# Antibody Fv variants against an XRE family transcriptional regulator

The starting design was an antibody Fv set against a mostly helical surface of an XRE family transcriptional regulator from Cytophagales, possibly one domain of the full protein. All structures and binding changes here were computed from modelled interfaces, not measured.

Target sequence: MTQQQFMDFFQDVLISVYANIRDLREKQGFADPEEQDYLRGRLVSYEEILELFRMSARDTGINSRELGL

Starting design: VH: QVQLVQSGAEVKKPGSSVKVSCKASGYTFHLHWTSWVRQAPGQGLEYLGYILIKKGITNYNEKFKGRVTITADKSTSTAYMELSSLRSEDTAVYYCAREDFPWSEGGGLDVWGQGTMVTVSS VL: DVVMTQSPLSLPVTLGQPASISCRSSQSLQTHFGGDELNWFQQRPGQSPRRLIYKASNRDSGVPDRFSGSGSGTDFTLKISRVEAEDVGVYYCMQDYYSPATFGQGTKLEIK

In silico complex, binder last:
Amino acid sequence: MTQQQFMDFFQDVLISVYANIRDLREKQGFADPEEQDYLRGRLVSYEEILELFRMSARDTGINSRELGL
Amino acid sequence: QVQLVQSGAEVKKPGSSVKVSCKASGYTFHLHWTSWVRQAPGQGLEYLGYILIKKGITNYNEKFKGRVTITADKSTSTAYMELSSLRSEDTAVYYCAREDFPWSEGGGLDVWGQGTMVTVSS
Amino acid sequence: DVVMTQSPLSLPVTLGQPASISCRSSQSLQTHFGGDELNWFQQRPGQSPRRLIYKASNRDSGVPDRFSGSGSGTDFTLKISRVEAEDVGVYYCMQDYYSPATFGQGTKLEIK
């Protein structure tokens, strides 16, 4: 695996994560009150995973901006 | 350098269509959302919709759904906005803009095109 | 649609004096990921809009530190600590949390 192949793979996953977050935010605009807790829970889960990547990037000396974090 | 360059001004008759192009350079076009915004003379800004090529996603402001079509060509790094059934109130400057990537640094519309004036008159 | 209300709509200011622009959202813009999805743009006469502030308080690269954003939830403020001649233009807030993204009416800043 080349360094460029890894970066392409990683950015592809991140774009999907951000697209999912955007979709969930848009659904919050019209979701019933009962559905809001579910959507909120999913959004928090994405935030927690992204924060793990950011913390790991910081701890290993990787610039999170360069990764798309 | 990151840049968006739009097609030239257009004069159209009511009932016709217009297609505005937006050519991106200096960044990986298909990994960013590209949005369209318009501004009628002397008026504020109005959001039309966006496209993300990587995931085949488009979204339109419901006010314009049915009249607006947003497309893109990855091979030429060009986005397009087509507005049909034109009316005099569609007279405006039309802008393309990108959303910044990475998300941690950005939000909406960090780079804008120069604008394309579309005039609809009899 | 989320309504964004700016005040004032016209803001004459003396050079070197502070300026403050208010933006109110009809719905909370606060996110689960920290921060508010509120942006500020400057449009100089005859130019395209330029982003100044994202996520309510983060200054874009190359934006002078005399510009600052604050607020959360539904109430937001853009401040210019010392207005300069180059600051003339129209300022817009925009939310991009809810679909569609919506802008405030604009605040025209002029030098007295």

H: and L: mark the binder's heavy and light chains, and target residues have no prefix. Numbering is sequential along each chain and follows no antibody scheme.

On the heavy chain, H:Trp33 lay against Tyr18, Ala19 and Arg22, while H:Leu31 and H:Phe101 met Ile15. Salt bridges joined H:Lys54 to Asp12, H:Glu99 to Arg22 and H:Glu105 to Arg65. On the light chain, L:His32 and L:Phe33 reached Val44 and Glu47 respectively, and L:Glu37 and L:Tyr97 engaged Arg25.

## Step 1: H:E99Y

H:E99Y left predicted affinity about the same. This CDR-H3 position traded its salt bridge with Arg22 for packing against the same residue. L:Asp96 formed a new salt bridge to Arg22, which may have compensated. The starting design was retained.

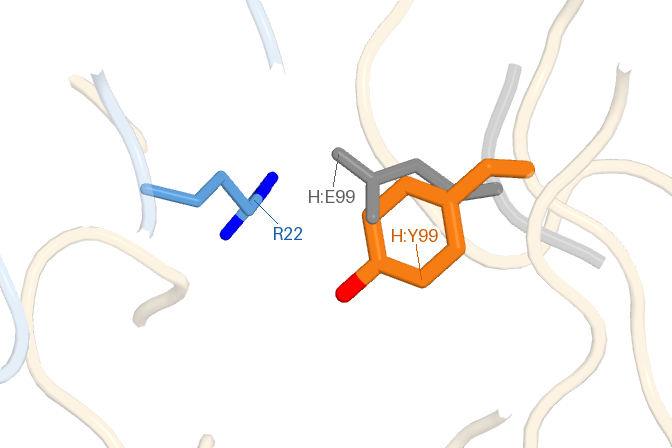
H:E99Y beside Arg22, with the old side chain gray, the new one orange and target residues blue. The close-ups each come from a single predicted structure, whose polar contacts are dashed; the text counts only contacts that most of the models share.

## Step 2: H:E105Y and L:Y97F

Pairing H:E105Y with L:Y97F made little difference by the score. The CDR-H3 tyrosine still touched Arg65 but could not form a salt bridge. In CDR-L3, phenylalanine stayed against Arg25 and lost the hydrogen bond to Gln28. Preserved packing may explain the tolerance. Neither substitution was kept.

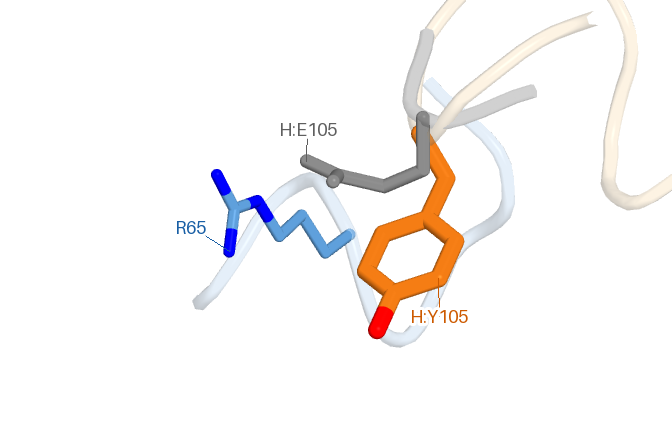
H:E105Y beside Arg65.

## Step 3: H:S104G and L:Y98T

Together, H:S104G and L:Y98T were predicted to boost binding. Glycine in CDR-H3 gave up serine's packing and hydrogen bond with Leu69. In CDR-L3, tyrosine had rested on Gln28 and Gly29, whereas threonine lay against Arg25 and hydrogen-bonded to the backbone of Arg25 and Glu26. Elsewhere, H:Asp100 gained a salt bridge to Arg65.

A short hydroxyl side chain plausibly suits that accessible backbone, though neither substitution was tested alone. Both were carried forward.

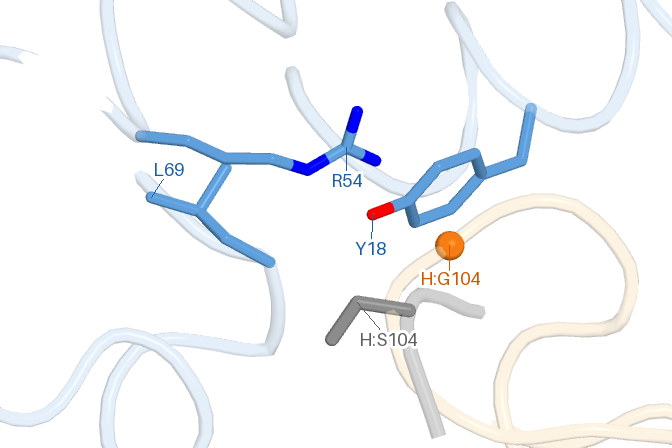
H:S104G with Tyr18, Arg54 and Leu69.

## Step 4: H:W103A and L:A101W

With H:W103A and L:A101W, predicted affinity was higher than for the best design so far. The CDR-H3 tryptophan had touched Tyr18, Ile21 and Arg25, and its replacement made no lasting contact. In CDR-L3, an alanine with no steady partner became a tryptophan lying against Arg22.

An indole offers arginine a broad, electron-rich face, which may have helped, but so may the removal of bulk from CDR-H3. The pair was adopted.

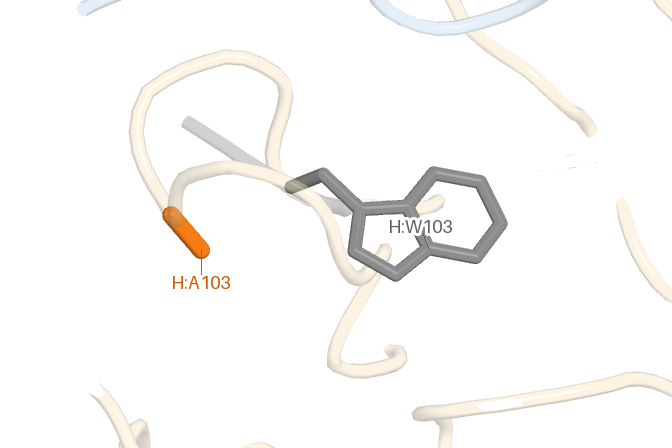
H:W103A, with the old binder laid onto the new pose and no target residue near enough to draw.

## Step 5: H:Y50R

The H:Y50R variant was predicted to bind worse. The CDR-H2 tyrosine had only grazed Arg22, and arginine put a second positive charge close to it. H:Trp33 also lost contact with Ala19 and Arg22. Repulsion is a likely cause, and tyrosine stayed.

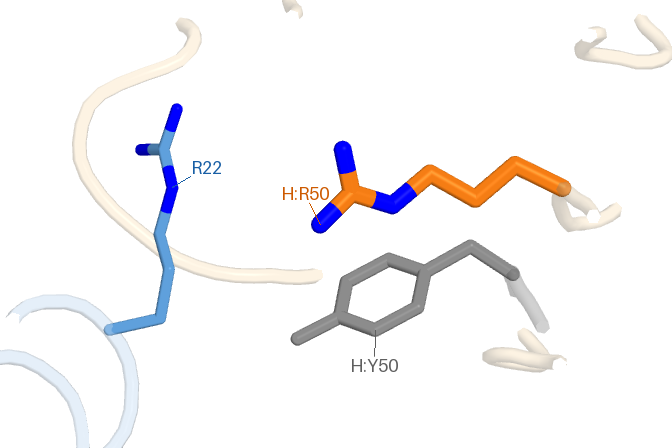
H:Y50R next to Arg22.

## Step 6: L:H32M

L:H32M was inferior by the score. In CDR-L1, histidine had contacted Leu43, Val44 and Glu47, hydrogen-bonding to Glu47 through both backbone and side chain. Methionine touched Arg40, Val44 and Glu47 but kept only the backbone bond. Its nonpolar contact apparently could not replace the polar ring, and it was dropped.

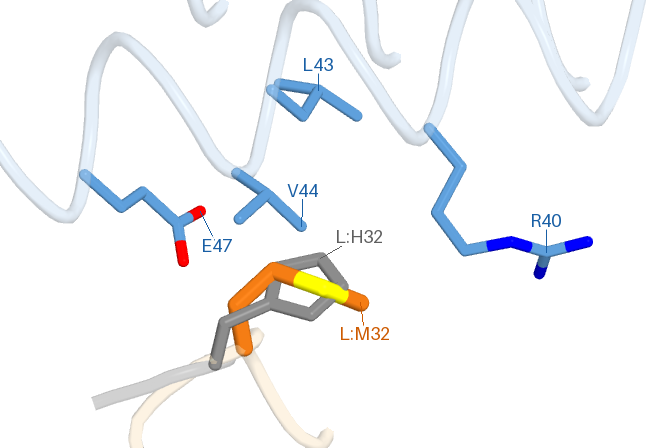
L:H32M among Arg40, Leu43, Val44 and Glu47.

## Step 7: L:T31Y and L:Y54N

Predicted affinity was lower with L:T31Y and L:Y54N. The new CDR-L1 tyrosine rested on Glu47, which threonine had only brushed. At framework position L:54, the shorter asparagine lost tyrosine's hydrogen bond to Arg65. That loss may have outweighed the new packing, although either substitution could be responsible. Both were discarded.

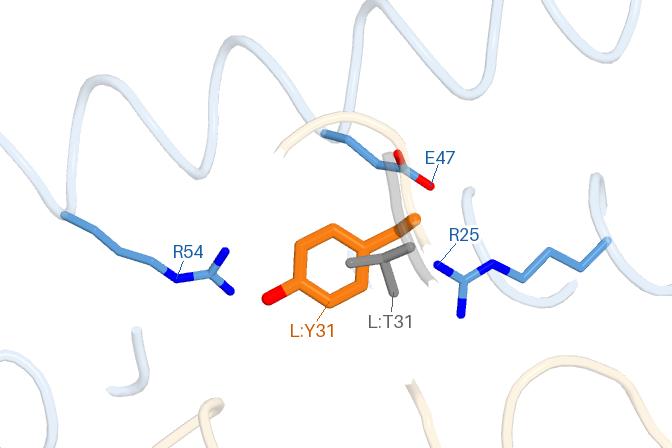
L:T31Y with Arg25, Glu47 and Arg54.

## Step 8: L:H32G and L:Y97L

The combination of L:H32G and L:Y97L was predicted to bind far worse. Glycine kept none of histidine's contacts with Leu43, Val44 and Glu47. Leucine still lay against Arg25, but without the backbone hydrogen bond that L:Tyr97 had made. Loosening two light-chain loops at once could explain the large drop, and the pair was set aside.

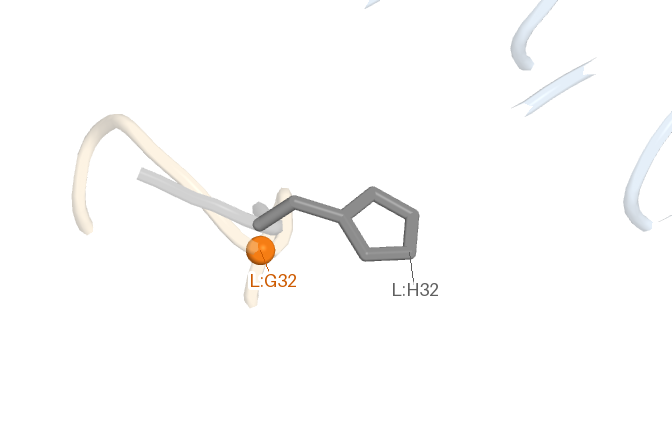
L:H32G, with the old binder laid onto the new pose and no target residue within drawing range.

## Step 9: L:H32V and L:T98Y

L:H32V with L:T98Y was far inferior by the score. Valine reached only Val44 and lost both hydrogen bonds to Glu47. The restored tyrosine returned to Gln28 and Gly29, giving up threonine's bond to the Arg25 backbone. The result fits a role for these polar contacts without separating them. Neither substitution was retained.

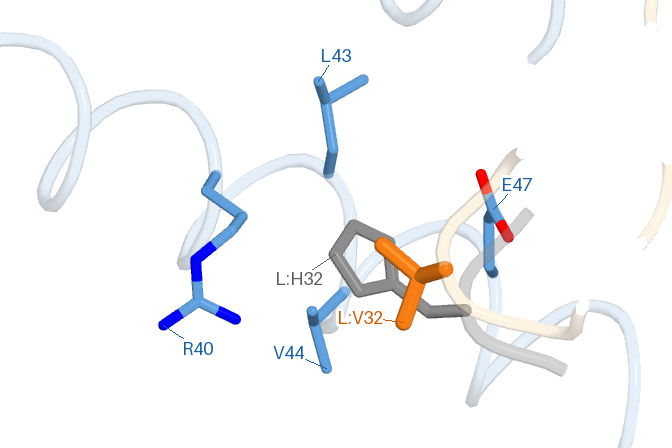
L:H32V with Arg40, Leu43, Val44 and Glu47.

## Step 10: H:P102V

Predicted binding was essentially unchanged by H:P102V. Valine kept this CDR-H3 position against Gly68 but no longer touched Arg65, while H:Glu105 gained contact with Leu50. The proline ring seemed dispensable here, but without a gain the best design so far stood.

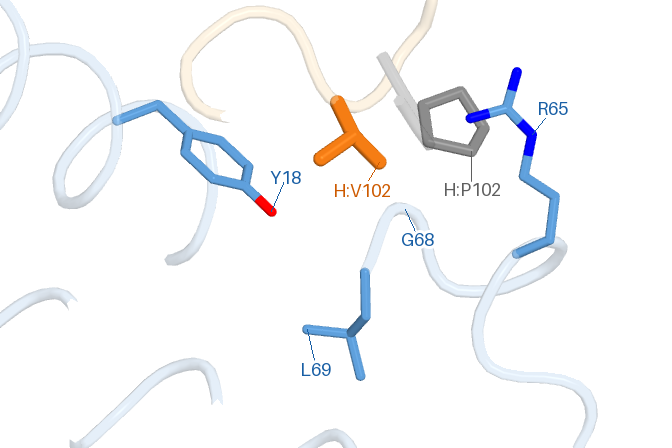
H:P102V with Tyr18, Arg65, Gly68 and Leu69.

## Step 11: H:W33E

H:W33E was predicted to diminish binding. In CDR-H1, glutamate formed a salt bridge with Arg22 but surrendered tryptophan's packing across Tyr18, Ala19 and Arg22. Covering this stretch of helix appeared to matter more than adding a charge pair, and tryptophan remained.

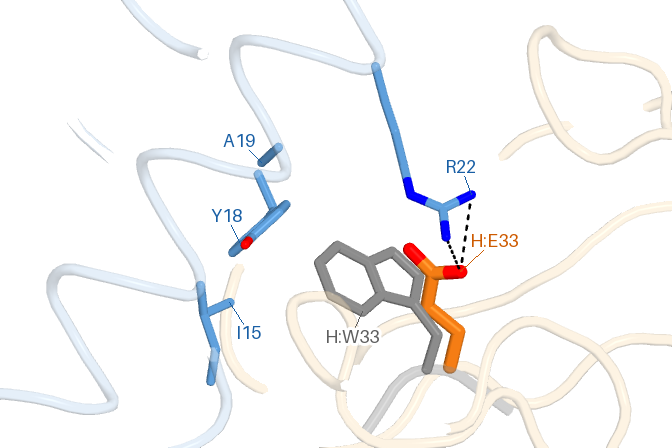
H:W33E facing Ile15, Tyr18, Ala19 and Arg22.

## Step 12: L:Y97D

Predicted affinity was much lower after L:Y97D. Tyrosine had held Arg25 through packing and a backbone hydrogen bond, whereas aspartate scarcely reached it. L:His32 also lost its backbone bond to Glu47. Despite its complementary charge, aspartate was probably too short to replace the ring, and it was rejected.

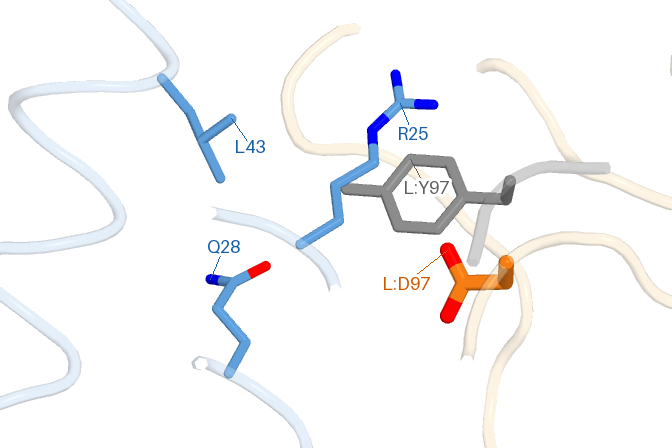
L:Y97D with Arg25, Gln28 and Leu43.

## Step 13: H:W33F and L:Y97L

The variant carrying H:W33F and L:Y97L was predicted to bind worse. Phenylalanine kept Ala19 and Arg22 but exchanged Tyr18 for Ile15. Leucine again touched Arg25 without the backbone hydrogen bond, and neighbouring L:Thr98 lost its own bond to that residue. A poorer fit around Arg25 may have contributed, as may the smaller ring at H:33. Neither was carried forward.

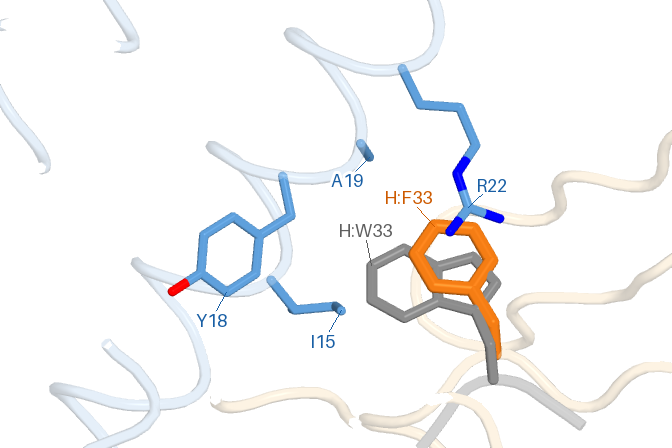
H:W33F facing Ile15, Tyr18, Ala19 and Arg22.

## Step 14: H:G106P

H:G106P was superior by the score. Glycine had made no steady contact, whereas proline settled against Tyr18. Nearby in CDR-H3, the backbones of H:Pro102 and H:Ala103 gained hydrogen bonds to Gly68 and Arg65 respectively, although some packing was lost in the other heavy-chain loops.

Proline restricts the backbone, so it may have held the loop in a useful shape while adding nonpolar contact. This variant became the best design so far.

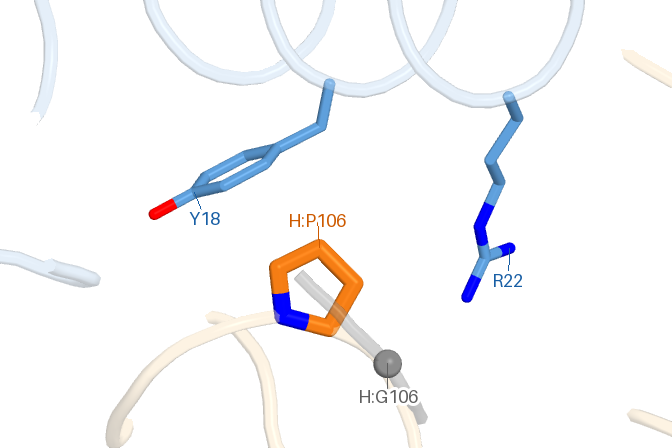
H:G106P with Tyr18 and Arg22, with the old binder laid onto the new pose.

## Step 15: L:H32S and L:Y97D

L:H32S and L:Y97D together were predicted to diminish binding sharply. Serine hydrogen-bonded to Glu47 but lacked histidine's packing against Val44 and Glu47. Aspartate again made only glancing contact with Arg25, and L:Thr98 lost its hold there too. Given step 12, aspartate could account for much of the drop, leaving serine's share unclear. Both were dropped.

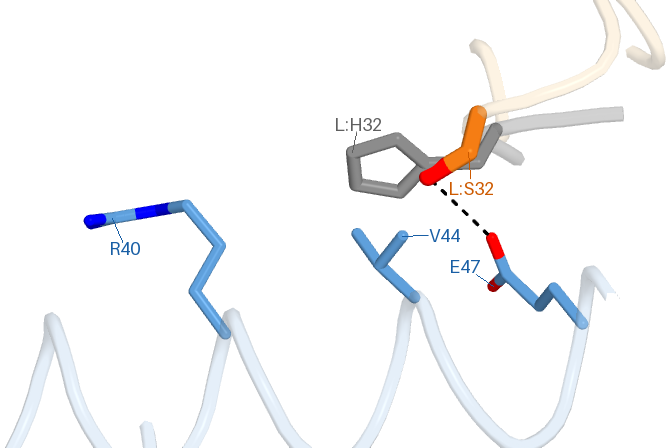
L:H32S with Arg40, Val44 and Glu47.

## Step 16: H:P106M and L:S99G

With H:P106M and L:S99G, predicted affinity was far lower. Methionine lost proline's contact with Tyr18 and only skimmed Arg65, while H:Phe101 came away from Leu14. In CDR-L3, glycine removed a marginal contact with Glu26. These modest losses do not fully explain so large a drop, though both substitutions could make their loops more flexible. The pair was not kept.

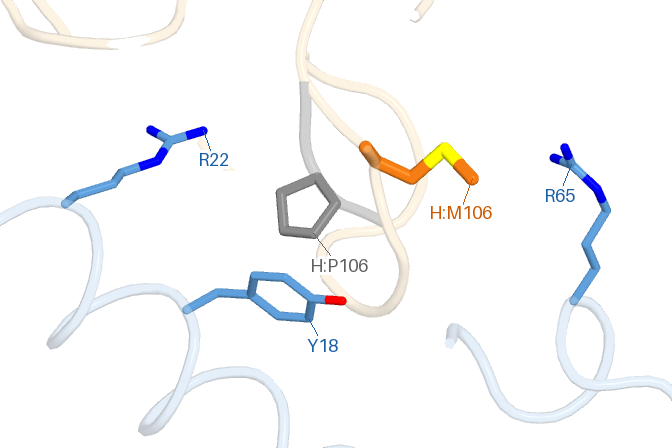
H:P106M with Tyr18, Arg22 and Arg65.

## The best design overall

The design from step 14 ranked highest and was predicted to bind far better than the start, with a confidently modelled interface. It carried H:W103A, H:S104G, H:G106P, L:Y98T and L:A101W.

Final design: VH: QVQLVQSGAEVKKPGSSVKVSCKASGYTFHLHWTSWVRQAPGQGLEYLGYILIKKGITNYNEKFKGRVTITADKSTSTAYMELSSLRSEDTAVYYCAREDFPAGEPGGLDVWGQGTMVTVSS VL: DVVMTQSPLSLPVTLGQPASISCRSSQSLQTHFGGDELNWFQQRPGQSPRRLIYKASNRDSGVPDRFSGSGSGTDFTLKISRVEAEDVGVYYCMQDYTSPWTFGQGTKLEIK

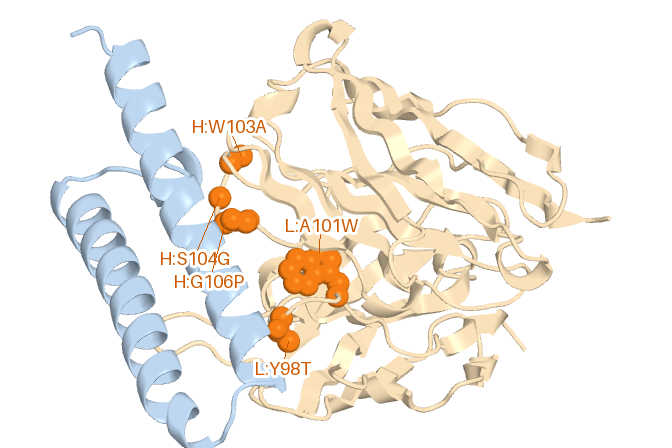
The whole final complex, with the target pale blue, the binder pale orange and side chains that differ from the start as orange spheres.

## What this target wants from a binder

The predictions favored aromatic packing around Arg22 and Arg25, supported by acidic partners. H:Trp33, H:Tyr50 and L:Trp101 surrounded Arg22, which paired with H:Glu99. Arg25 met a ring at L:97, a small hydrogen-bonding threonine at L:98 and the charge of L:Glu37. At L:32, histidine suited Val44 and Glu47, probably because it offers both packing and polarity.

In CDR-H3, the predictions favored proline at H:106 against Tyr18, with small residues at H:103 and H:104 whose backbones bonded to Arg65. Those small residues arrived paired with L:Trp101 and L:Thr98, so the individual value of all four remained unresolved. H:Phe101 covered the patch around Leu14 and Ile15, and H:Lys55 paired with Asp12, but neither was varied.

The predictions disfavored positive charge at H:50 beside Arg22, acidic residues in place of the rings at H:33 and L:97, and every tested variant that replaced L:His32.